# Nanobody substitutions against small ribosomal subunit protein uS15m

Target sequence: MQAWALPSSLPSSHPLWFVVSVVSLTVKIRSLEEHMQKHQKDKAQKRHLLMSTAKRKKMLKNLRKINYDVFEKICKELGIEYTITPLYCRKAHRRLLIKKALCLRVFQEKQKLKKQKKALKAAAAAAQKQEKQGIPESPSKT

Starting nanobody sequence: QVQLVESGGGLVQPGRSLRLSCAASGYTPDILLMAWYRQAPGKQRELVASILRGGFTLYADSVKGRFTISRDNGKNTVYLQMNSLKPEDTAVYYCNVDFLGYWGQGTQVTVSS

Predicted structure:
Amino acid sequence: MQAWALPSSLPSSHPLWFVVSVVSLTVKIRSLEEHMQKHQKDKAQKRHLLMSTAKRKKMLKNLRKINYDVFEKICKELGIEYTITPLYCRKAHRRLLIKKALCLRVFQEKQKLKKQKKALKAAAAAAQKQEKQGIPESPSKT
Amino acid sequence: QVQLVESGGGLVQPGRSLRLSCAASGYTPDILLMAWYRQAPGKQRELVASILRGGFTLYADSVKGRFTISRDNGKNTVYLQMNSLKPEDTAVYYCNVDFLGYWGQGTQVTVSS
């Protein structure tokens, strides 16, 4: 399937270029999604779907920088949920939750120990300062 | 099979107006976008205007303010109101749906004194 030719007078940074690309990719993506619902084993078409989705996100990223108003309207019109970062989110698992709680507890205990060491160092420094003030200093004798 | 039938072209004097129409048939999915392209002799086909199903429009800089695109979603028909026509607008005008590779015969618009 061939992407639509853009007008030769439009530079690749023009908002219209990105809008045409986003719409074209959206049509392709919807067709691929429909196909994948019926043929989940077709890995070649799934690869095309993932590539087209990534390319559309790239075009939307650039459009957002160039003209936010057009970007917002296009996303609303096409029903596209734009995300700035990849969704890397694993569902919370009981073992992972326990591990995170243990890591947090270890961190908190290390902070308590660090505060205790600073307090002991400050107390030792204060005691040293009082001891020094109580001893007369011998002046250098010419 | 997608079929596109353009109409409404003709010979007009500069400064006058024309209204083009295009009916799309044979396309099973809901049409997201309808567009007008034009191709002048010896030049590449260029995008003139586009309109999304919800009414959002975009225009080429050369026609902005002079041309108005509209659509009738119930008839799968797109219109192009061309005002203040210039000799530079002389071309064969083609409609398009969803930026697919299907084209009709187009409709000739000639702006000449």

The nanobody initially sits against a largely hydrophobic helical surface of uS15m, running from target Leu16 to Arg30 and from Val70 to Glu77, with a loop near the target's N-terminus alongside. All structures and binding outcomes here are computed, not measured. Numbering is sequential along each chain rather than by an antibody scheme. Every substitution is in the binder, and each design is compared with the running best, at first the starting sequence.

## Arginine in place of Phe56, tyrosine in place of Phe99

Phe56 in CDR2 packs against target Val70, Lys73, Ile74 and Glu77, and Phe99 in CDR3 against target Val20, Val23 and Ser24. Should we worry that this pair might wreck binding?

Prediction: Yes, binding is expected to worsen greatly. No reliable pose emerges. A charge beside target Val70 and Ile74 may be costly, though the added hydroxyl could contribute.

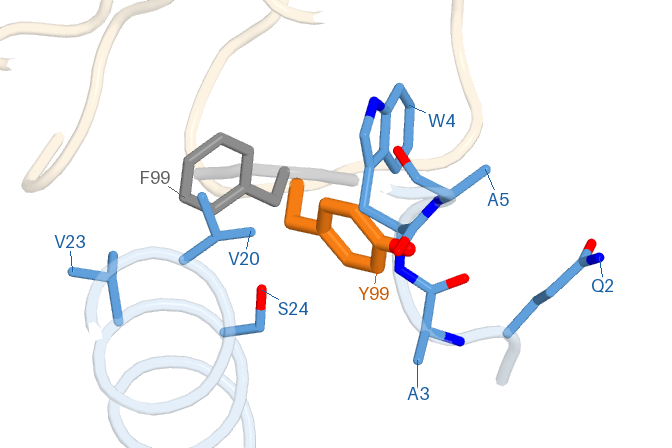
Tyrosine in place of Phe99, overlaid on the earlier pose near target Val20, Val23 and Ser24, with the old side chain gray, the new orange and target residues blue. In every panel, a dashed line is a polar contact in that particular model; only those that persist from model to model count as bonds in the text.

## Histidine in place of Leu58

Leu58 in CDR2 rests on target Leu16 and Val19. Before this goes on an order sheet, does it hurt binding?

Prediction: Yes, modelled binding suffers. The pose becomes uncertain, perhaps because a rigid, polar ring fits poorly against these aliphatic side chains.

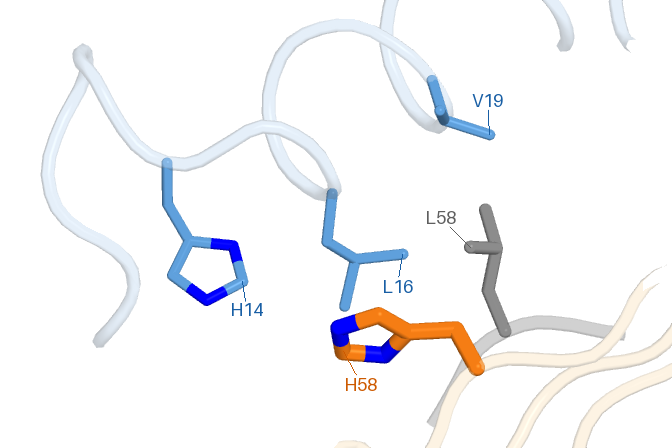
Histidine in place of Leu58, near target His14, Leu16 and Val19.

## Serine in place of Leu58, proline in place of Tyr102

Leu58 covers target Leu16 and Val19, while Tyr102 in CDR3 has no lasting contact. Does this pair reduce affinity?

Prediction: No, computed affinity stays about level. Ser58 touches target Leu16 and hydrogen-bonds to its backbone, while Pro102 makes no stable contact. That bond may offset lost packing, suggesting that histidine's difficulty is more than polarity.

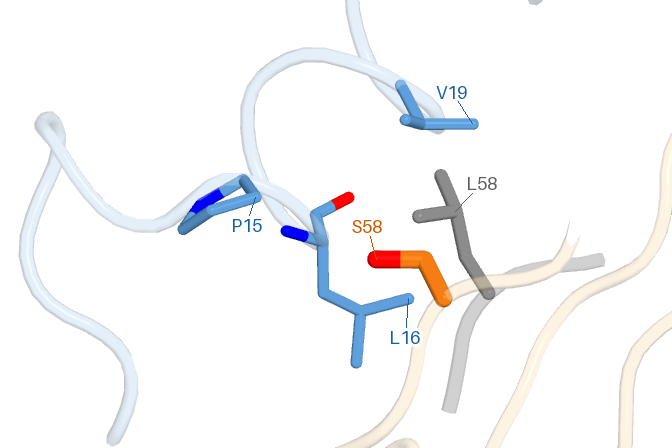
Serine in place of Leu58, near target Pro15, Leu16 and Val19.

## Tyrosine in place of Gly55, tryptophan in place of Gly101

Gly55 in CDR2 grazes target Glu77, and Gly101 in CDR3 grazes target Trp4. Is binding enhanced in this design?

Prediction: No, it is predicted to diminish, with no dependable pose. Either ring could crowd the interface or restrict a loop that needs glycine's flexibility.

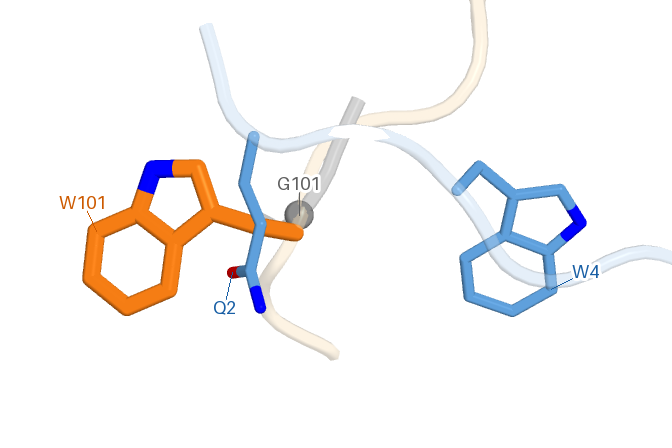
Tryptophan in place of Gly101, near target Gln2 and Trp4.

## Serine in place of Asp98

Asp98 in CDR3 lies against target Val27. Is there reason to fear for binding?

Prediction: No, the model seems to leave binding alone. The pose shifts, with Ser98 touching target Val23 and making a backbone hydrogen bond to target Ser24. Binder Phe56 loses target Ile74 and Glu77, so gains and losses may cancel.

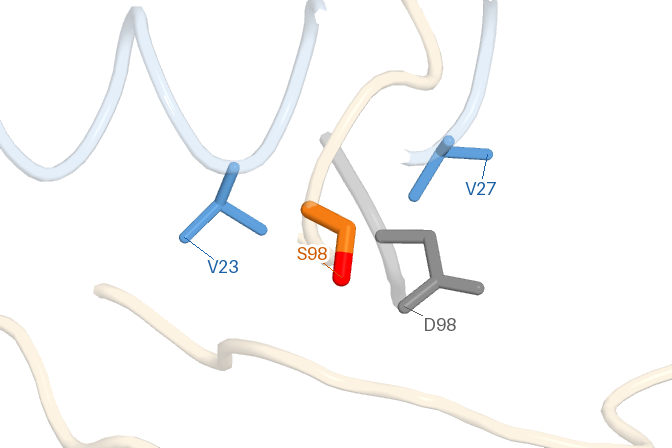
Serine in place of Asp98, near target Val23 and Val27.

## Arginine in place of Tyr27, leucine in place of Phe99

Tyr27 in CDR1 only brushes target Val27, while Phe99 covers target Val20, Val23 and Ser24. Would ordering this pair cost us binding?

Prediction: No, it is essentially neutral in the model. Neither new residue holds a stable contact. The binder's framework may compensate, as Tyr37 reaches target Pro7 and Leu47 reaches target Leu10 and Val20.

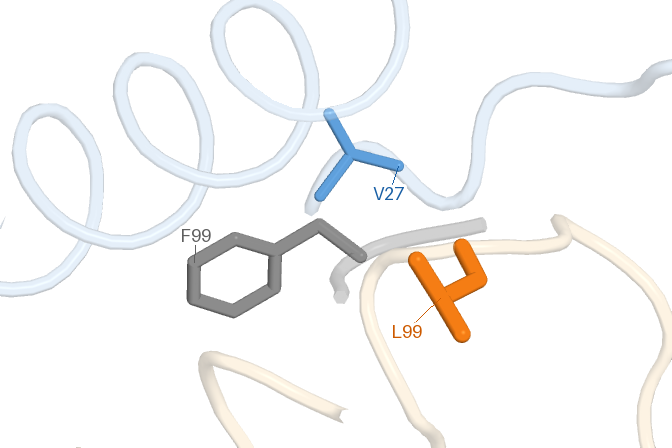
Leucine in place of Phe99, with the old binder overlaid on the new pose, near target Val27.

## Lysine in place of Leu52, leucine in place of Asp98

Leu52 in CDR2 leans on target Glu77, and Asp98 on target Val27. Do these substitutions lower affinity?

Prediction: Yes, predicted affinity falls sharply, and no credible pose remains. Despite the nearby glutamate, lysine may bring charge into hydrophobic surroundings, although Leu98 could also be responsible.

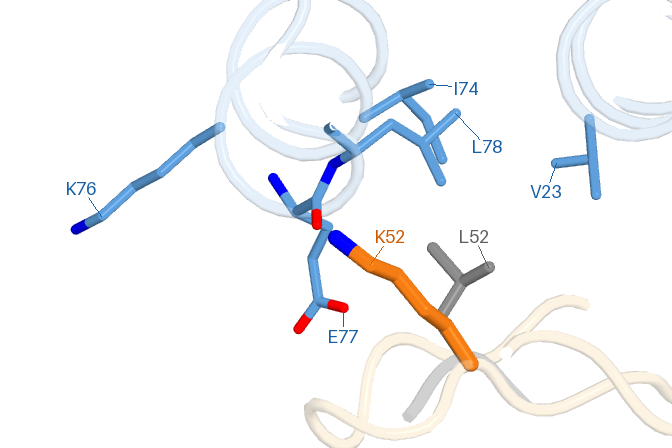
Lysine in place of Leu52, overlaid on the earlier pose near target Val23, Ile74, Glu77 and Leu78.

## Glutamine in place of Tyr27, leucine in place of Phe99

Again, Tyr27 skims target Val27, and Phe99 meets target Val20, Val23 and Ser24. Does this combination enhance binding?

Prediction: No, computed binding is essentially unaltered. Gln27 has no persistent contact, but this time Leu99 packs against target Trp4, Val20 and Ser24. Neither position appears to need an aromatic ring.

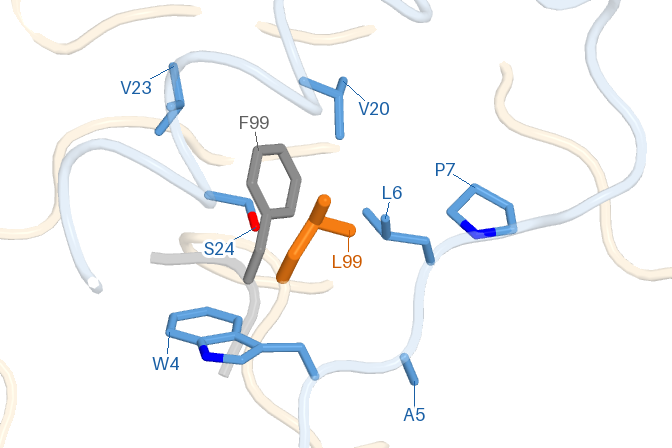
Leucine in place of Phe99, near target Trp4, Val20, Val23 and Ser24.

## Asparagine in place of Gly54

The backbone of Gly54 in CDR2 hydrogen-bonds to target Glu77. Should this substitution worry us?

Prediction: Yes, binding is predicted to worsen, and the pose is unresolved. A side chain may crowd the turn or alter the geometry behind that bond.

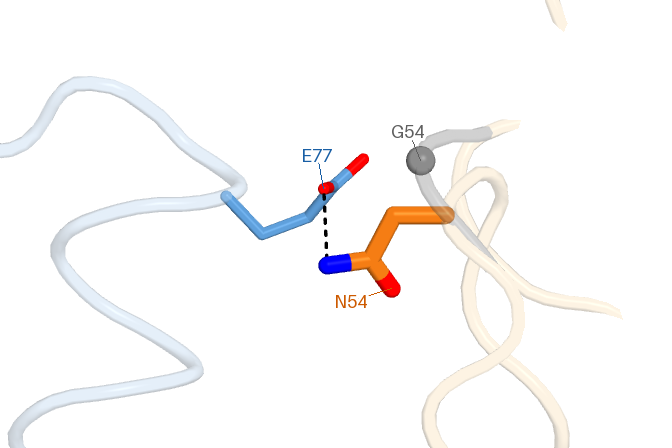
Asparagine in place of Gly54, near target Glu77.

## Methionine in place of Leu58

Leu58 sits on target Leu16 and Val19. Before we order it, does methionine harm binding?

Prediction: No, its expected effect is about neutral. Met58 keeps both contacts, as suits a flexible hydrophobic chain of similar size.

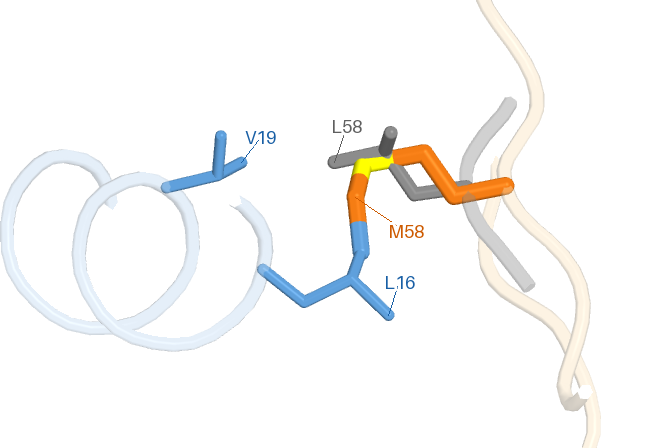
Methionine in place of Leu58, near target Leu16 and Val19.

## Phenylalanine in place of Leu33

Leu33 in CDR1 packs against target Val23. Does the substitution reduce affinity?

Prediction: No, it raises predicted affinity, and this design becomes the running best. Phe33 keeps target Val23, while binder Phe99 gains target Val27. The broader ring probably fills the hydrophobic interface more fully.

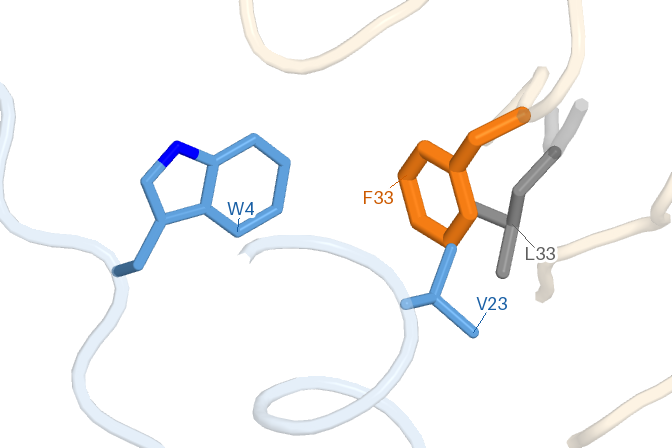
Phenylalanine in place of Leu33, near target Trp4 and Val23.

## Serine in place of both Asp30 and Arg53

Asp30 in CDR1 has no regular partner, and Arg53 in CDR2 just reaches target Glu77. Is binding enhanced with both charges removed?

Prediction: No, modelled binding hardly moves. Ser30 remains unengaged and Ser53 still grazes target Glu77, suggesting that both side chains are peripheral.

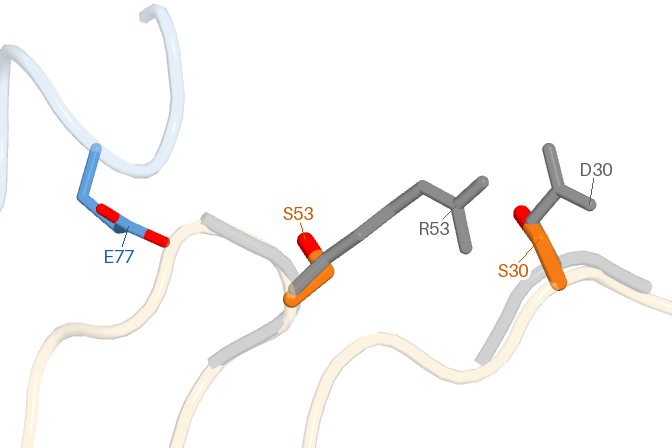
Serine in place of both Arg53 and Asp30, with target Glu77 drawn.

## Arginine in place of Phe56, asparagine in place of Phe99

Phe56 now contacts target Lys73, Ile74 and Glu77, while Phe99 spans target Trp4, Val20, Val23, Ser24 and Val27. Might this pair wreck binding?

Prediction: Yes, binding is expected to be much weaker, with no trustworthy pose. Both designs containing Arg56 fare badly, which casts suspicion on it, though each also changes position 99.

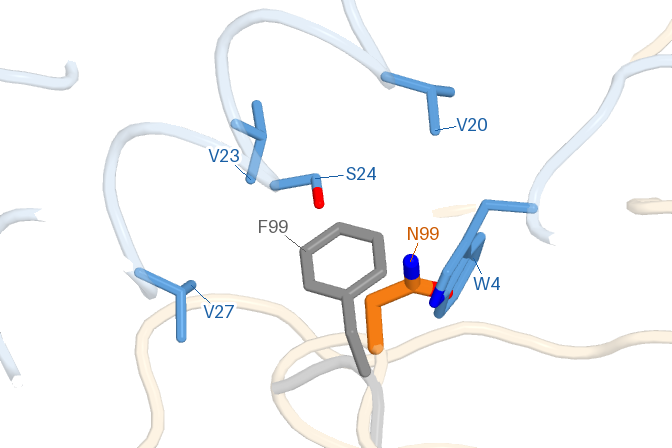
Asparagine in place of Phe99, overlaid on the earlier pose near target Trp4, Val20, Val23, Ser24 and Val27.

## Tyrosine in place of Phe56, serine in place of Phe99

Phe56 again starts on target Lys73, Ile74 and Glu77, and Phe99 on target Trp4 and the helix from Val20 to Val27. Would this order hurt binding?

Prediction: No, it helps in the model, and both substitutions join the running best. Tyr56 packs against target Lys73 and Glu77. Ser99 touches target Ser24 and forms a backbone-to-backbone hydrogen bond with target Ala5. A smaller residue may let the backbones approach, but tyrosine's share cannot be separated.

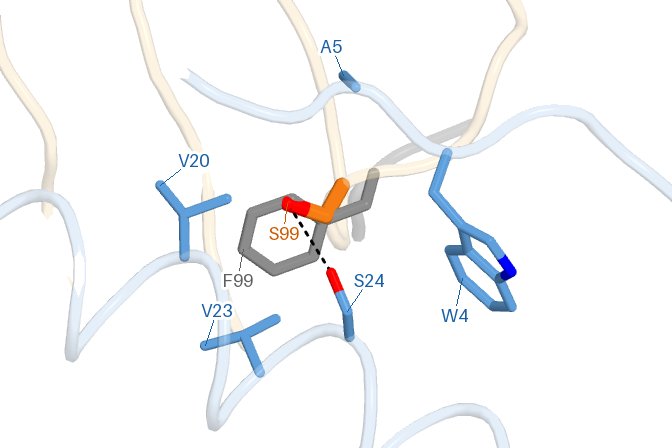
Serine in place of Phe99, with the old binder overlaid on the new pose, near target Trp4, Ala5, Val20, Val23 and Ser24.

## Phenylalanine in place of Leu52, valine in place of Ser99

Leu52 touches target Ile74 and Glu77, while Ser99 bonds to target Ala5 and touches target Ser24. Does this pair weaken affinity?

Prediction: No, computed affinity rises, and the running best takes both substitutions. Phe52 keeps leucine's contacts and adds target Val19, Val23 and Leu78, bridging the helices. Val99 retains the backbone bond while packing against target Ala5, Val20, Val23 and Ser24. Either or both may help by covering more hydrophobic surface.

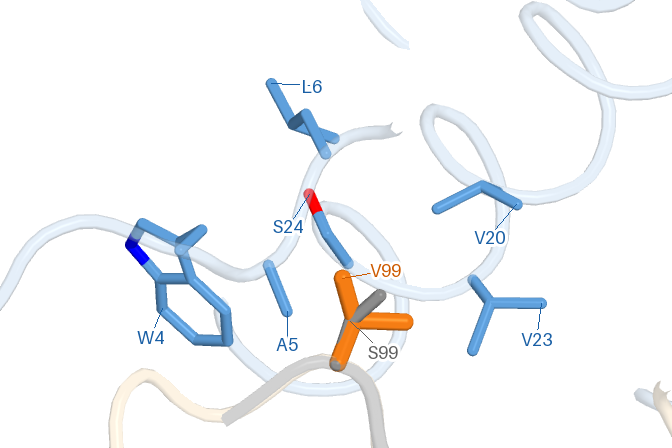
Valine in place of Ser99, near target Ala5, Val20, Val23 and Ser24.

## Tyrosine in place of Leu32, glutamate in place of Asp98

Leu32 in CDR1 contacts target Arg30 and Leu78. Asp98 touches target Val27 and now forms a salt bridge with target Arg30. Is binding enhanced by the larger residues?

Prediction: No, modelled binding is diminished. Tyr32 keeps target Arg30 but loses Leu78, and Glu98 keeps target Val27 but loses the salt bridge. Binder Asp30 also loses its backbone bond to target Arg30. Extra size at either position may disturb this cluster.

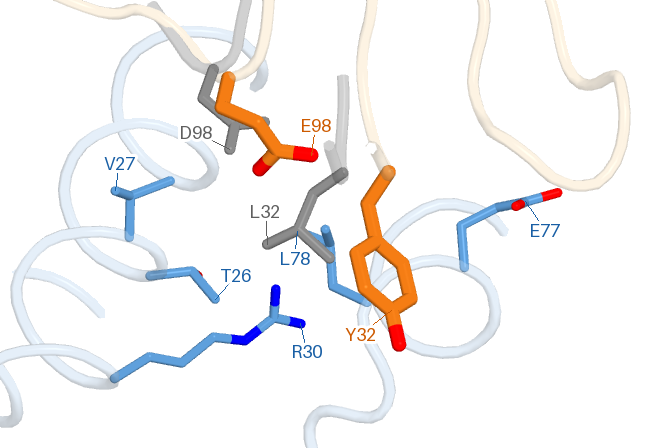
Tyrosine in place of Leu32 and glutamate in place of Asp98, near target Val27, Arg30 and Leu78.

## Tryptophan in place of Leu32, histidine in place of Gly55

Leu32 lies against target Arg30 and Leu78, and Gly55 skims target Glu77. Should we be concerned for binding?

Prediction: Yes, it is predicted to deteriorate severely, leaving no convincing pose. Crowding is plausible at either position, since both also carry rings in earlier designs that fare worse.

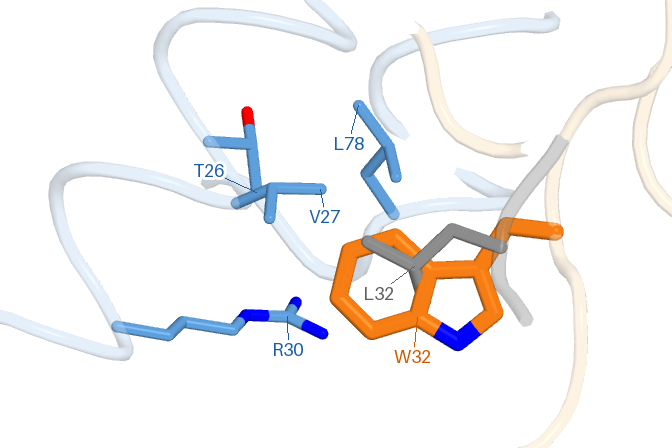
Tryptophan in place of Leu32, near target Thr26, Val27, Arg30 and Leu78.

## The overall best design

The best design carries phenylalanine in place of both Leu33 and Leu52, tyrosine in place of Phe56 and valine in place of Phe99. Its predicted binding is far better than the starting design's, with moderate confidence in the interface.

Its sequence: QVQLVESGGGLVQPGRSLRLSCAASGYTPDILFMAWYRQAPGKQRELVASIFRGGYTLYADSVKGRFTISRDNGKNTVYLQMNSLKPEDTAVYYCNVDVLGYWGQGTQVTVSS

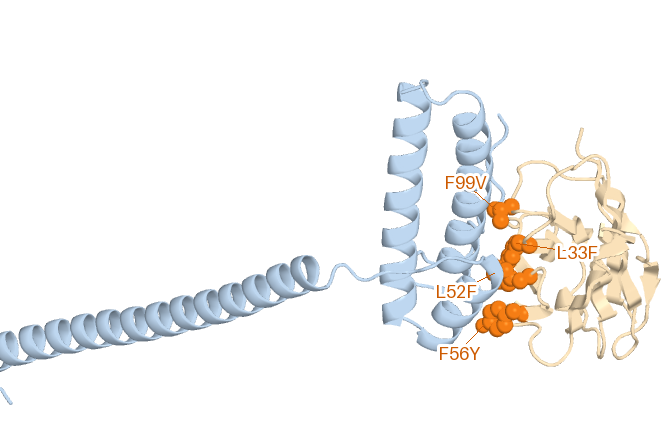
The whole final complex, with the target pale blue, the binder pale orange and side chains that differ from the start as orange spheres.

## What this target wants from a binder

The predictions favor aromatic rings at binder positions 33, 52 and 56: on target Val23, between the helices, and along target Lys73, Ile74 and Glu77, respectively. Only Phe33's benefit is shown in isolation. At position 99 they favor a compact residue such as valine, which packs against the helix while its backbone bonds to target Ala5.

They also favor keeping Leu32 and Asp98 beside target Arg30, Gly54 at target Glu77, and leucine or methionine at 58 over target Leu16 and Val19, though serine is tolerated there. Binder positions 27, 30, 53 and 102 appear permissive.

The predictions disfavor asparagine at 54 and histidine at 58. On evidence from paired substitutions only, they also argue against positive charge at 52 or 56, leucine or glutamate at 98, and rings at 32, 55 or 101.